Q: A histidine on one of the target's strands sits where an antibody's light-chain loops converge. The target is a bacterial protein with an Activator of Hsp90 ATPase homologue 1/2-like C-terminal domain.

Its sequence is: MAIGENELVTTREFDVPRELVFRAWTTPELLARWWGPKGFTNTFHECDIRPGGTWTLIMHGPDGTDYPNHSVFVEVVAPERVVLDHLSGHEFRLTGTFEDLDGRTKVTFRQRFKLKEDFEQAKPYCVEANEQNLDRMGEVLAELAGS

The starting antibody Fv is: VH: DVQLQESGPSLVKPSQTLSLTCSVTGDSIANKVWSWIRKFPGNRLEYMGYVTYEGRTNYNPSLKSRISITRDTSKNQYYLDLNSVTTEDTATYYCANGPLKYWGQGTLVTVSA VL: DIVLTQSPATLSVTPGNSVSLSCRASQSVSRVLHWYQQKSHESPRLLIKFASQLESGIPSRFSGSGSGTDFTLSINSVETEDFGMYFCQQSNELPFTFGGGTKLEIK

Backbone model:
């Protein structure tokens, strides 16, 4: 885990080809299964995964609280990168990059906040939340690989 | 093209349950989120709540336990029940999709003795 | 609940002139503010989503701006079909809320 200028960077290596990682990020049914920290589930209103496409969802917290969530995809470059702008609550740009490591994948999950005060408020909670998010993605990837 | 149409009684007596149906055409309700909104005399709009494709609901706290939103995917319909109505519940009721892009034409429900 | 305050309550305009309508939120809604038009005996019609994105099929004389707490809907060269009610709506936080509306009427 690395912390930079208004950004949090989480990295993870997975024993799957990056095309599988890209599929987990760009298939709405799969994305809904892993998005968010532990205990969250998702209901998608719209999920148009292309540059300029809208992603509107409700995140359901473990205590039953619903959080409306709105994003716009900025880049979708198969099989190596997905970029989105999160427009609700704390605004940030999220970049997922998928580097090929000889058939394995290094995922970089980069969350760059628009405002420093939003970053400071989010930092105590997002470090663990982003690790949990990648744990959940890893579970989806393991399922896809064993199919 | 998604189309929504409200139906139900136009007059309800105080203390009764207001029950409305939203019929959806042009899309399946099974994979989407669906909302109810009402507009009071005097142009005040109130978001009432939604039902998700998993059957989860979220209701405006102002309606507390009086509201229920349910669905029947085999009929492609979803429903509003509002219990124990008073004259304060007189409004035009709209169904709408989750993003509030597609709206029904609205149905006026008057609560009167 | 997030209160959306629209001003003015009524705006009289001669067709061909331009107008701006204001929506102020009681706390930040980021960019998650939408604008609707409602004509007599019709349902609301989405014009602008996410403060500034023009909805498909809406004339380009409509535009939106703002973020945080202060938002503006602009209509360049008002046409006779533009008269009616205009509402802002936030979906940043539940419960979703609407402004009280601005009536646009012919002068």
């Amino acid at each position: 885990m690395a912390i930079g200028e208004n950004e949090l960077v989480t990295t993870r290596e997975f024993d799957v080809p990056r095309e599988l990682v890209f599929r987990a990020w760009t298939t709405p049914e799969l994305l809904a299964r892993w998005w968010g920290p532990k205990g969250f589930t998702n209901t998608f209103h719209e999920c148009d995964i292309r540059p300029g496409g809208t992603w509107t969802l409700i995140m359901h917290g473990p205590d039953g609280t619903d959080y409306p969530n709105h994003s716009v995809f900025v880049e979708v470059v198969a099989p190596e990168r997905v970029v989105l702008d999160h427009l609700s609550g704390h605004e940030f740009r999220l970049t997922g990059t998928f580097e090929d490591l000889d058939g394995r994948t290094k995922v970089t999950f980069r969350q760059r906040f628009k405002l420093k005060e939003d970053f400071e408020q989010a930092k105590p909670y997002c470090v663990e939340a982003n690790e949990q998010n990648l744990d959940r993605m890893g579970e989806v990837l393991a399922e896809l690989a064993g199919s | 093209d998604v189309q929504l149409q409200e139906s139900g009684p136009s007059l309800v007596k105080p203390s009764q349950t207001l029950s409305l149906t939203c019929s959806v055409t042009g899309d399946s309700i099974a994979n989407k989120v669906w909302s109810w909104i009402r507009k009071f005399p005097g142009n005040r709009l109130e978001y009432m709540g939604y039902v998700t494709y998993e059957g989860r609901t979220n209701y405006n706290p102002s309606l507390k336990s009086r509201i229920s939103i349910t669905r029947d995917t085999s009929k492609n319909q979803y429903y509003l029940d509002l219990n124990s109505v008073t004259t304060e519940d007189t409004a035009t009721y709209y169904c709408a999709n989750g993003p509030l892009k597609y709206w029904g034409q609205g149905t006026l429900v008057t609560v009167s003795a | 609940d997030i209160v959306l305050t629209q001003s003015p309550a009524t705006l009289s305009v001669t067709p061909g002139n331009s107008v701006s309508l204001s929506c102020r939120a009681s706390q930040s809604v980021s960019r998650v503010l939408h604008w609707y038009q409602q004509k007599s005996h019709e349902s609301p019609r989405l014009l602008i989503k996410f403060a500034s994105q023009l909805e498909s099929g809406i004339p380009s004389r409509f535009s939106g701006s703002g973020s945080g707490t202060d938002f503006t809907l602009s209509i360049n060269s008002v046409e006779t079909e533009d008269f009616g009610m205009y509402f802002c709506q936030q979906s940043n936080e539940l419960p979703f809320t609407f402004g009280g509306g601005t009536k646009l009427e012919i002068k």

How do they meet?

A: Every structure and binding effect here is a computer prediction, not a measurement. Numbering runs sequentially along each chain, and residues not marked heavy or light are the target's. That histidine, His70, hydrogen-bonds to light Ser91 and lies against light Val32 and Phe50. The light chain also reaches Pro68 and the loop from Leu87 to Glu91, while the heavy chain covers Thr43, His45, Ile58, His60 and Asp66.

Q: What happens with heavy Y50N and light V32N?

A: The variant is predicted to bind much worse. In the starting design, heavy Tyr50 rests on Ile58 and hydrogen-bonds to Asp66, and light Val32 touches His70 and Ser88. Asparagine probably replaces neither nonpolar surface well, but no reliable pose emerges to show it.

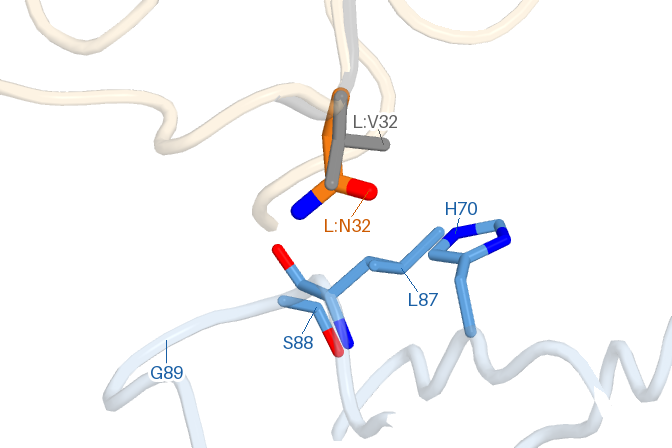
Light V32N, overlaid on the earlier pose near His70, Leu87 and Ser88, with the old side chain gray, the new one orange and target residues blue. Here and below, any dashes link polar atoms that lie close in one sampled model; the text follows the consensus of the predictions, so the two can differ.

Q: And heavy E54D with light S30G?

A: They rank about level with the start, which remains the running best. The shorter heavy Asp54 loses a hydrogen bond to Thr43, and light Gly30 gives up serine's bond to the Gly89 backbone and its contact with Glu91. These contacts seem dispensable, though new contact between heavy Tyr50 and Asp66 may compensate.

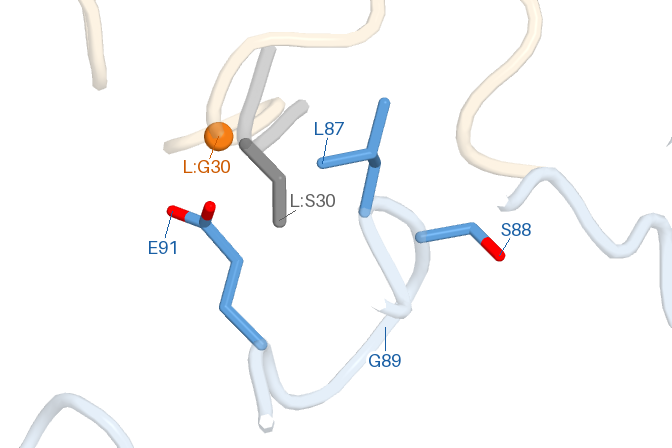
Light S30G beside Gly89 and Glu91.

Q: What about heavy T52I and L100V?

A: This pair is predicted to boost binding greatly and becomes the running best. Heavy Ile52 lies against Thr43 as the threonine did, with a larger, wholly nonpolar side chain. Heavy position 100 has no lasting target contact either way. Elsewhere, His45 gains contact with heavy Lys32 and a hydrogen bond to the heavy Val33 backbone. The loops may sit more snugly, but neither mutation can be credited alone.

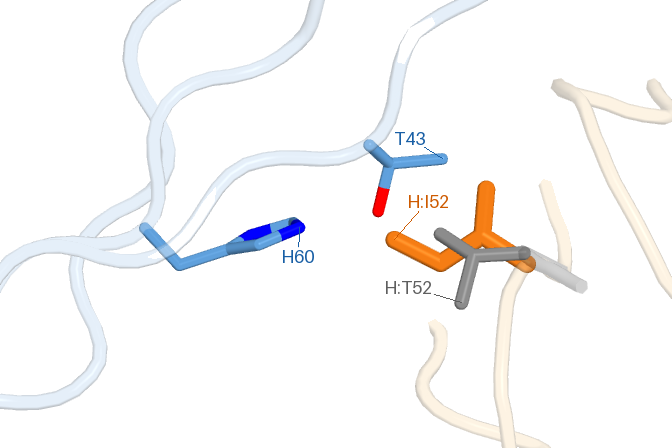
Heavy T52I with Thr43 and His60.

Q: How do heavy Y50K, N58S and P99N fare?

A: They underperform badly in silico, leaving the binding geometry uncertain. In the running best, heavy Pro99 fits against His45 and Thr56, while heavy Asn58 only grazes Asp66. Lysine at heavy 50 could in principle pair with Asp66, but lacks the ring that covers Ile58. Losing that ring or proline's rigidity may explain the drop.

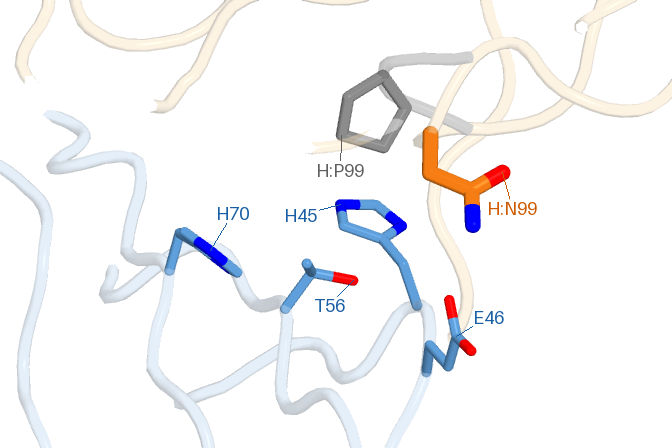
Heavy P99N near His45, Thr56 and His70.

Q: Suppose heavy Y50V comes with light S30W and R31H.

A: That variant ranks far worse, and its placement is unresolved. Valine cannot offer tyrosine's hydrogen bond to Asp66, and tryptophan adds bulk beside Gly89. Histidine, mostly neutral, is an unlikely substitute for light Arg31 in its salt bridge with Glu91. All three replacements of heavy Tyr50 accompany large losses, though always alongside other mutations.

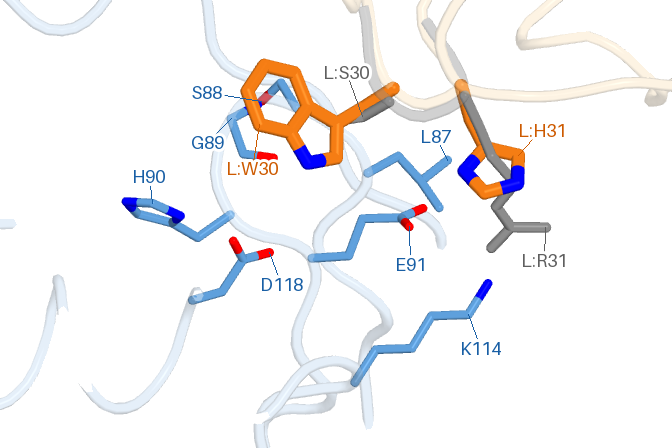
Light S30W and R31H near Gly89, Glu91 and Lys114.

Q: What of light V32Y, F50L and F96H?

A: They are predicted to diminish binding sharply. Light Val32 and Phe50 share His70 and Leu87 in the running best, with Phe50 also covering Thr54, and light Phe96 lies on Pro68. Swapping small for large, aromatic for aliphatic and nonpolar for polar plausibly spoils this fit, though there is no dependable pose to inspect.

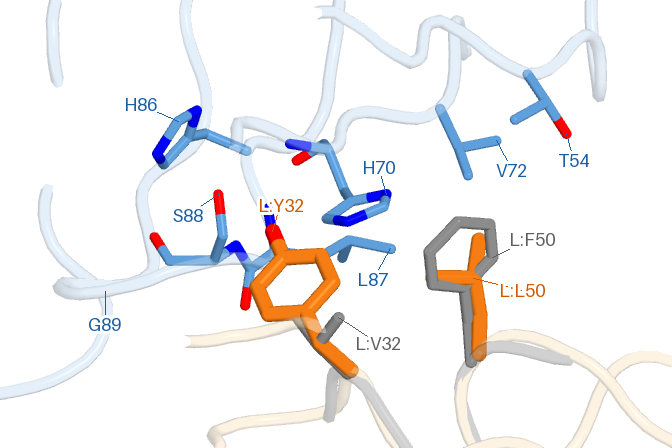
Light F50L and V32Y, overlaid on the earlier pose near Thr54, His70 and Leu87.

Q: And heavy K32T, R56Y and G98N?

A: The result ranks much worse, without a trustworthy pose. In the running best, heavy Arg56 lies along His60, hydrogen-bonds to it and to the Gly64 backbone, and forms a salt bridge with Asp66. Tyrosine lacks the charge and spread of donors for that network. The other mutations alter residues beside His45, so they may contribute too.

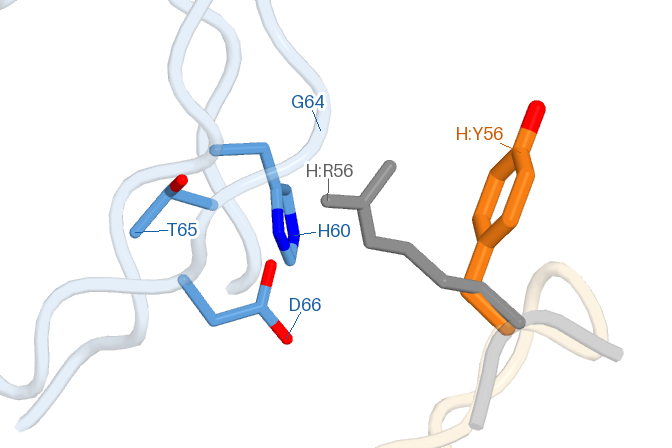
Heavy R56Y, overlaid on the earlier pose by His60, Gly64 and Asp66.

Q: What comes of heavy Y53N with light Q53M and N92D?

A: This variant outperforms the running best in silico and takes its place. Heavy Asn53 settles against Thr43, which the tyrosine by now only brushed. Light Met53 makes fuller contact with Val72 than glutamine did, a natural nonpolar pairing. Light Asp92 keeps the hydrogen bond to the Gly89 backbone, and light Arg31 moves against Glu91. The gain may come from several small improvements in fit.

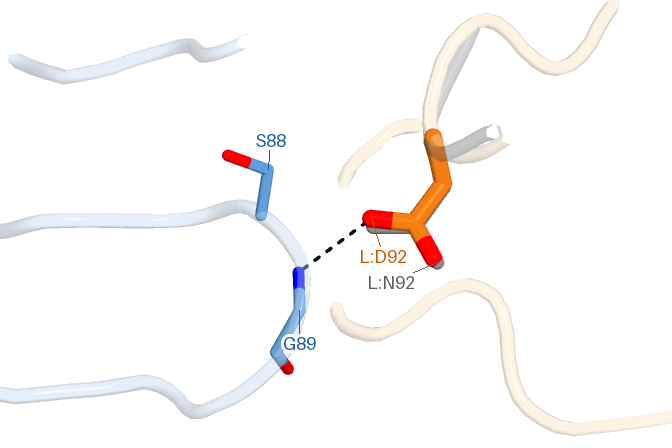
Light N92D beside Ser88 and Gly89.

Q: How about light S30Q and L94Y?

A: They are predicted to bind worse. Light Gln30 preserves serine's contacts and leans further onto Gly89, while light Tyr94 meets Asp66 and Pro68 as leucine did. However, heavy Val33 loses its hydrogen bond and contact with His45 and touches Ile58 instead. The larger side chains may nudge the whole Fv, at the heavy chain's expense.

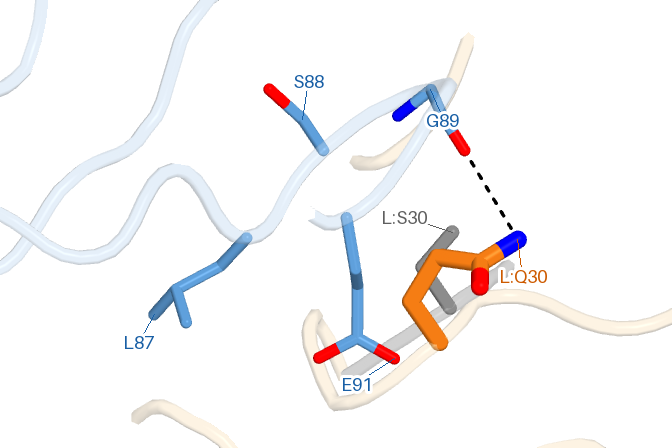
Light S30Q next to Gly89 and Glu91.

Q: What do heavy R56K and P99V do with light F50W?

A: They rank far worse, although each looks modest. Heavy Lys56 keeps the Asp66 salt bridge and His60 hydrogen bond, but no longer lies along His60 or reaches Gly64. Heavy Val99 trades His45 for His70. Light Trp50 keeps phenylalanine's partners, yet light Val32 loses Leu87 and light Met53 loses Val72. Preserving charge and general character is apparently not enough here.

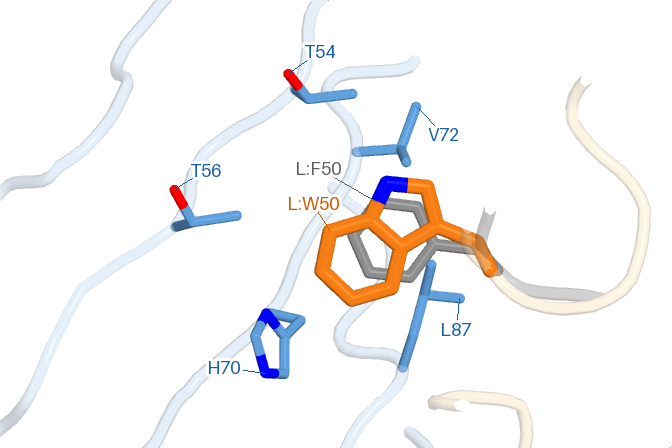
Light F50W among Thr54, His70, Val72 and Leu87.

Q: And heavy R56V, N97V and P99R?

A: A steep loss of binding is predicted, with no clear docking arrangement. Valine at heavy 56 cannot reproduce arginine's polar network, and heavy 99 now carries a long, charged chain where compact proline met His45 and Thr56. Either could be costly. Heavy Asn97 had only marginal contact with His45.

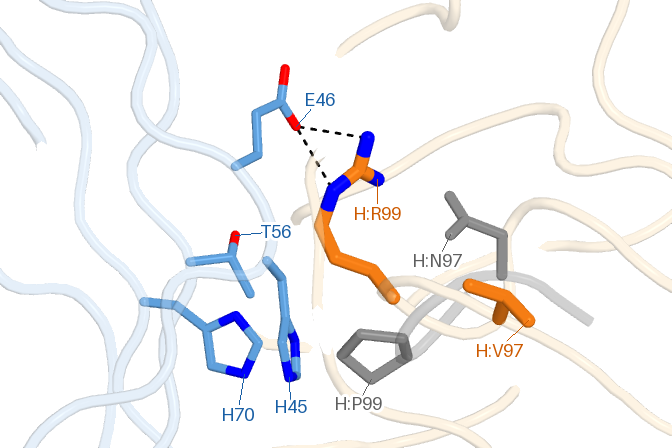
Heavy P99R and N97V near His45 and Thr56.

Q: What about heavy A30S and V100T with light D92N?

A: The ranking is essentially unchanged, so the running best stands. Neither heavy position holds a steady target contact before or after. Light Asn92 bonds to the Gly89 backbone as aspartate does, though light Arg31 rests less closely on Glu91. This suggests that the charge at light 92 matters little.

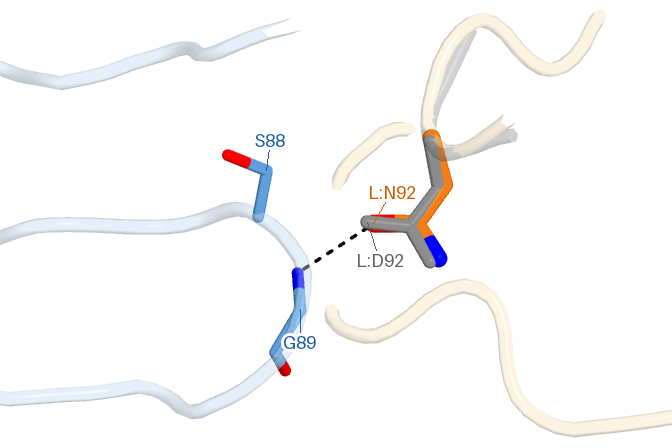
Light D92N beside Ser88 and Gly89.

Q: How do light S91K, D92L and L94I compare?

A: They underperform by a wide margin in silico, and no convincing pose is found. Light Ser91 bonds to His70 through both backbone and side chain, in a space that lysine may overfill. Leucine at light 92 has no polar group to offer Gly89, and isoleucine at light 94 changes the shape facing Asp66 and Pro68.

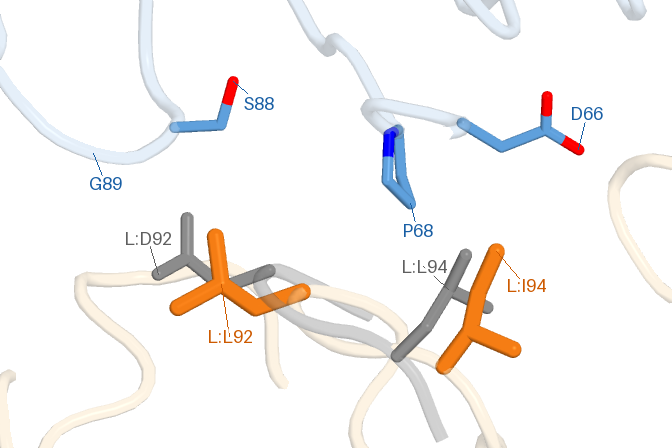
Light D92L and L94I with Asp66, Pro68 and Gly89.

Q: And heavy K101F with light S30G?

A: This variant is predicted to bind better and becomes the running best. Heavy 101 has no persistent target contact as either residue. Light Gly30 drops the Gly89 bond and just skims Leu87 and Glu91. Heavy Pro99 gains His70, and light Met53 shifts from Val72 to Thr54. Since S30G also appeared in an earlier, neutral pair, K101F may be helping indirectly, but the contacts don't explain how.

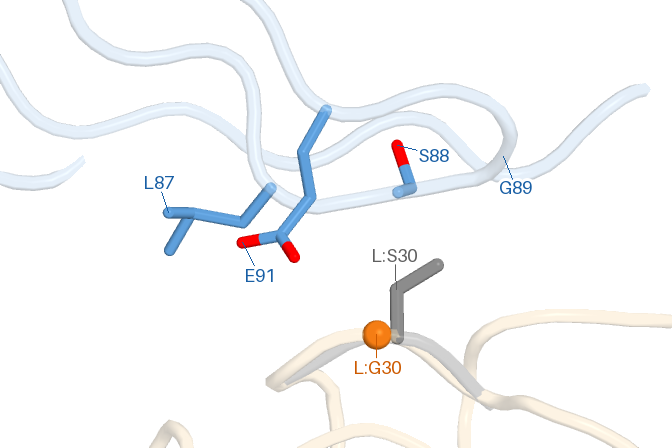
Light S30G near Leu87, Gly89 and Glu91.

Q: What happens with heavy G98N and light L94F and F96G?

A: They rank much worse, and the pose is indeterminate. Glycine at light 96 removes the ring that lay against Pro68, while phenylalanine at light 94 adds bulk beside it. Heavy Asn98 puts a side chain where glycine just approached His45. Any of these could disturb the fit.

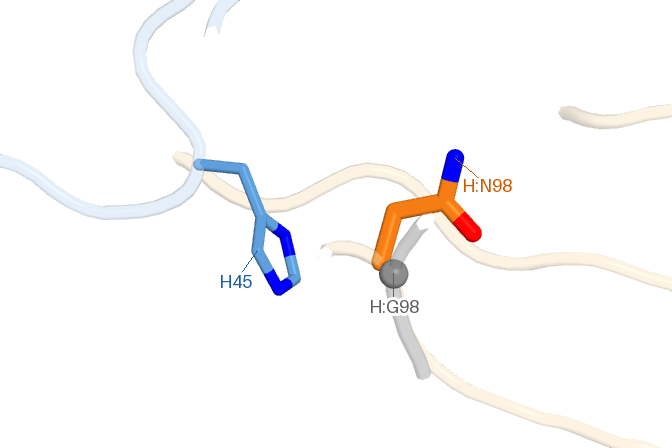
Heavy G98N, overlaid on the earlier pose beside His45.

Q: And heavy V33Y with light R31Y and E93W?

A: They are predicted to diminish binding greatly. Heavy Tyr33 spreads over Thr43, His45 and Ile58 but loses the backbone bond to His45. Light Tyr31 touches Leu87 and Glu91 and hydrogen-bonds to Lys114, at the cost of the salt bridge. Light Trp93 finds no steady partner, where glutamate had grazed Pro68. Heavy Asn97 gains His45, but heavy Asn53, heavy Pro99 and light Val32 lose Thr43, His70 and Leu87 respectively. The new contacts apparently do not repay those lost.

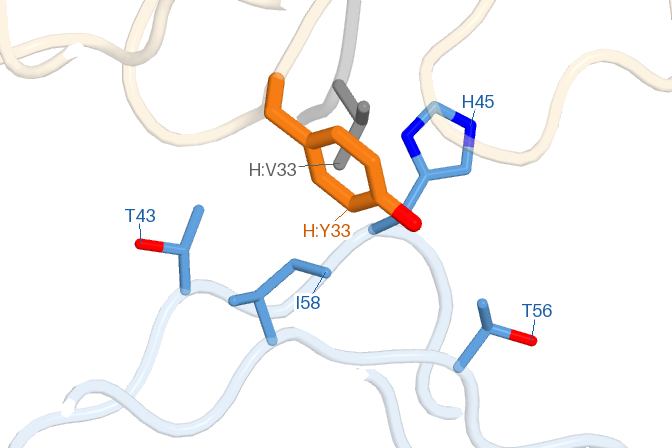
Heavy V33Y among Thr43, His45 and Ile58.

Q: Which design comes out best overall?

A: The one carrying heavy T52I, Y53N, L100V and K101F with light S30G, Q53M and N92D. It is predicted to bind far better than the start, with a confidently modelled interface.

Its sequence is: VH: DVQLQESGPSLVKPSQTLSLTCSVTGDSIANKVWSWIRKFPGNRLEYMGYVINEGRTNYNPSLKSRISITRDTSKNQYYLDLNSVTTEDTATYYCANGPVFYWGQGTLVTVSA VL: DIVLTQSPATLSVTPGNSVSLSCRASQSVGRVLHWYQQKSHESPRLLIKFASMLESGIPSRFSGSGSGTDFTLSINSVETEDFGMYFCQQSDELPFTFGGGTKLEIK

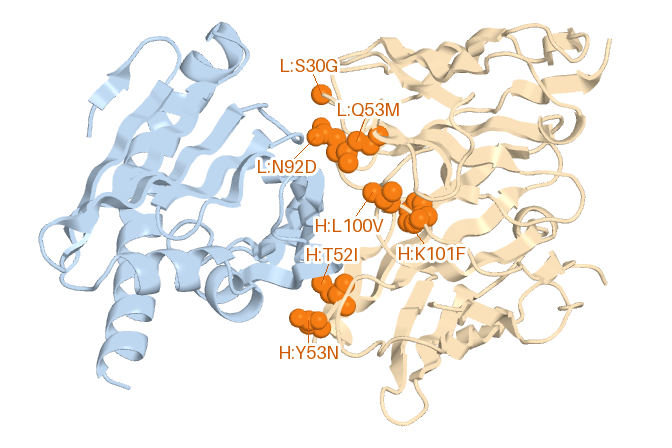
The final complex, with the target pale blue, the binder pale orange and the changed side chains as orange spheres.

Q: So what does this target want from a binder?

A: The predictions favor keeping a closely fitted core, though combined mutations make each assignment an inference. Around Asp66, they favor tyrosine at heavy 50, which also covers Ile58, and arginine at heavy 56, which also reaches His60 and Gly64. His45 suits compact heavy Val33 and Pro99. His70 suits a small hydrogen-bonding serine at light 91, with nonpolar light Val32 and Phe50 extending to Leu87. Pro68 suits light Leu94 and Phe96, Gly89 accepts asparagine or aspartate at light 92, and Glu91 pairs with light Arg31.

Predicted gains accompany changes around that core: isoleucine and asparagine by Thr43, methionine at light 53, and heavy 100 and 101 outside the contact surface. The predictions argue against stripping out the core's aromatic rings, replacing either arginine, or adding bulk at heavy 33 or light 30, 32, 91 and 94.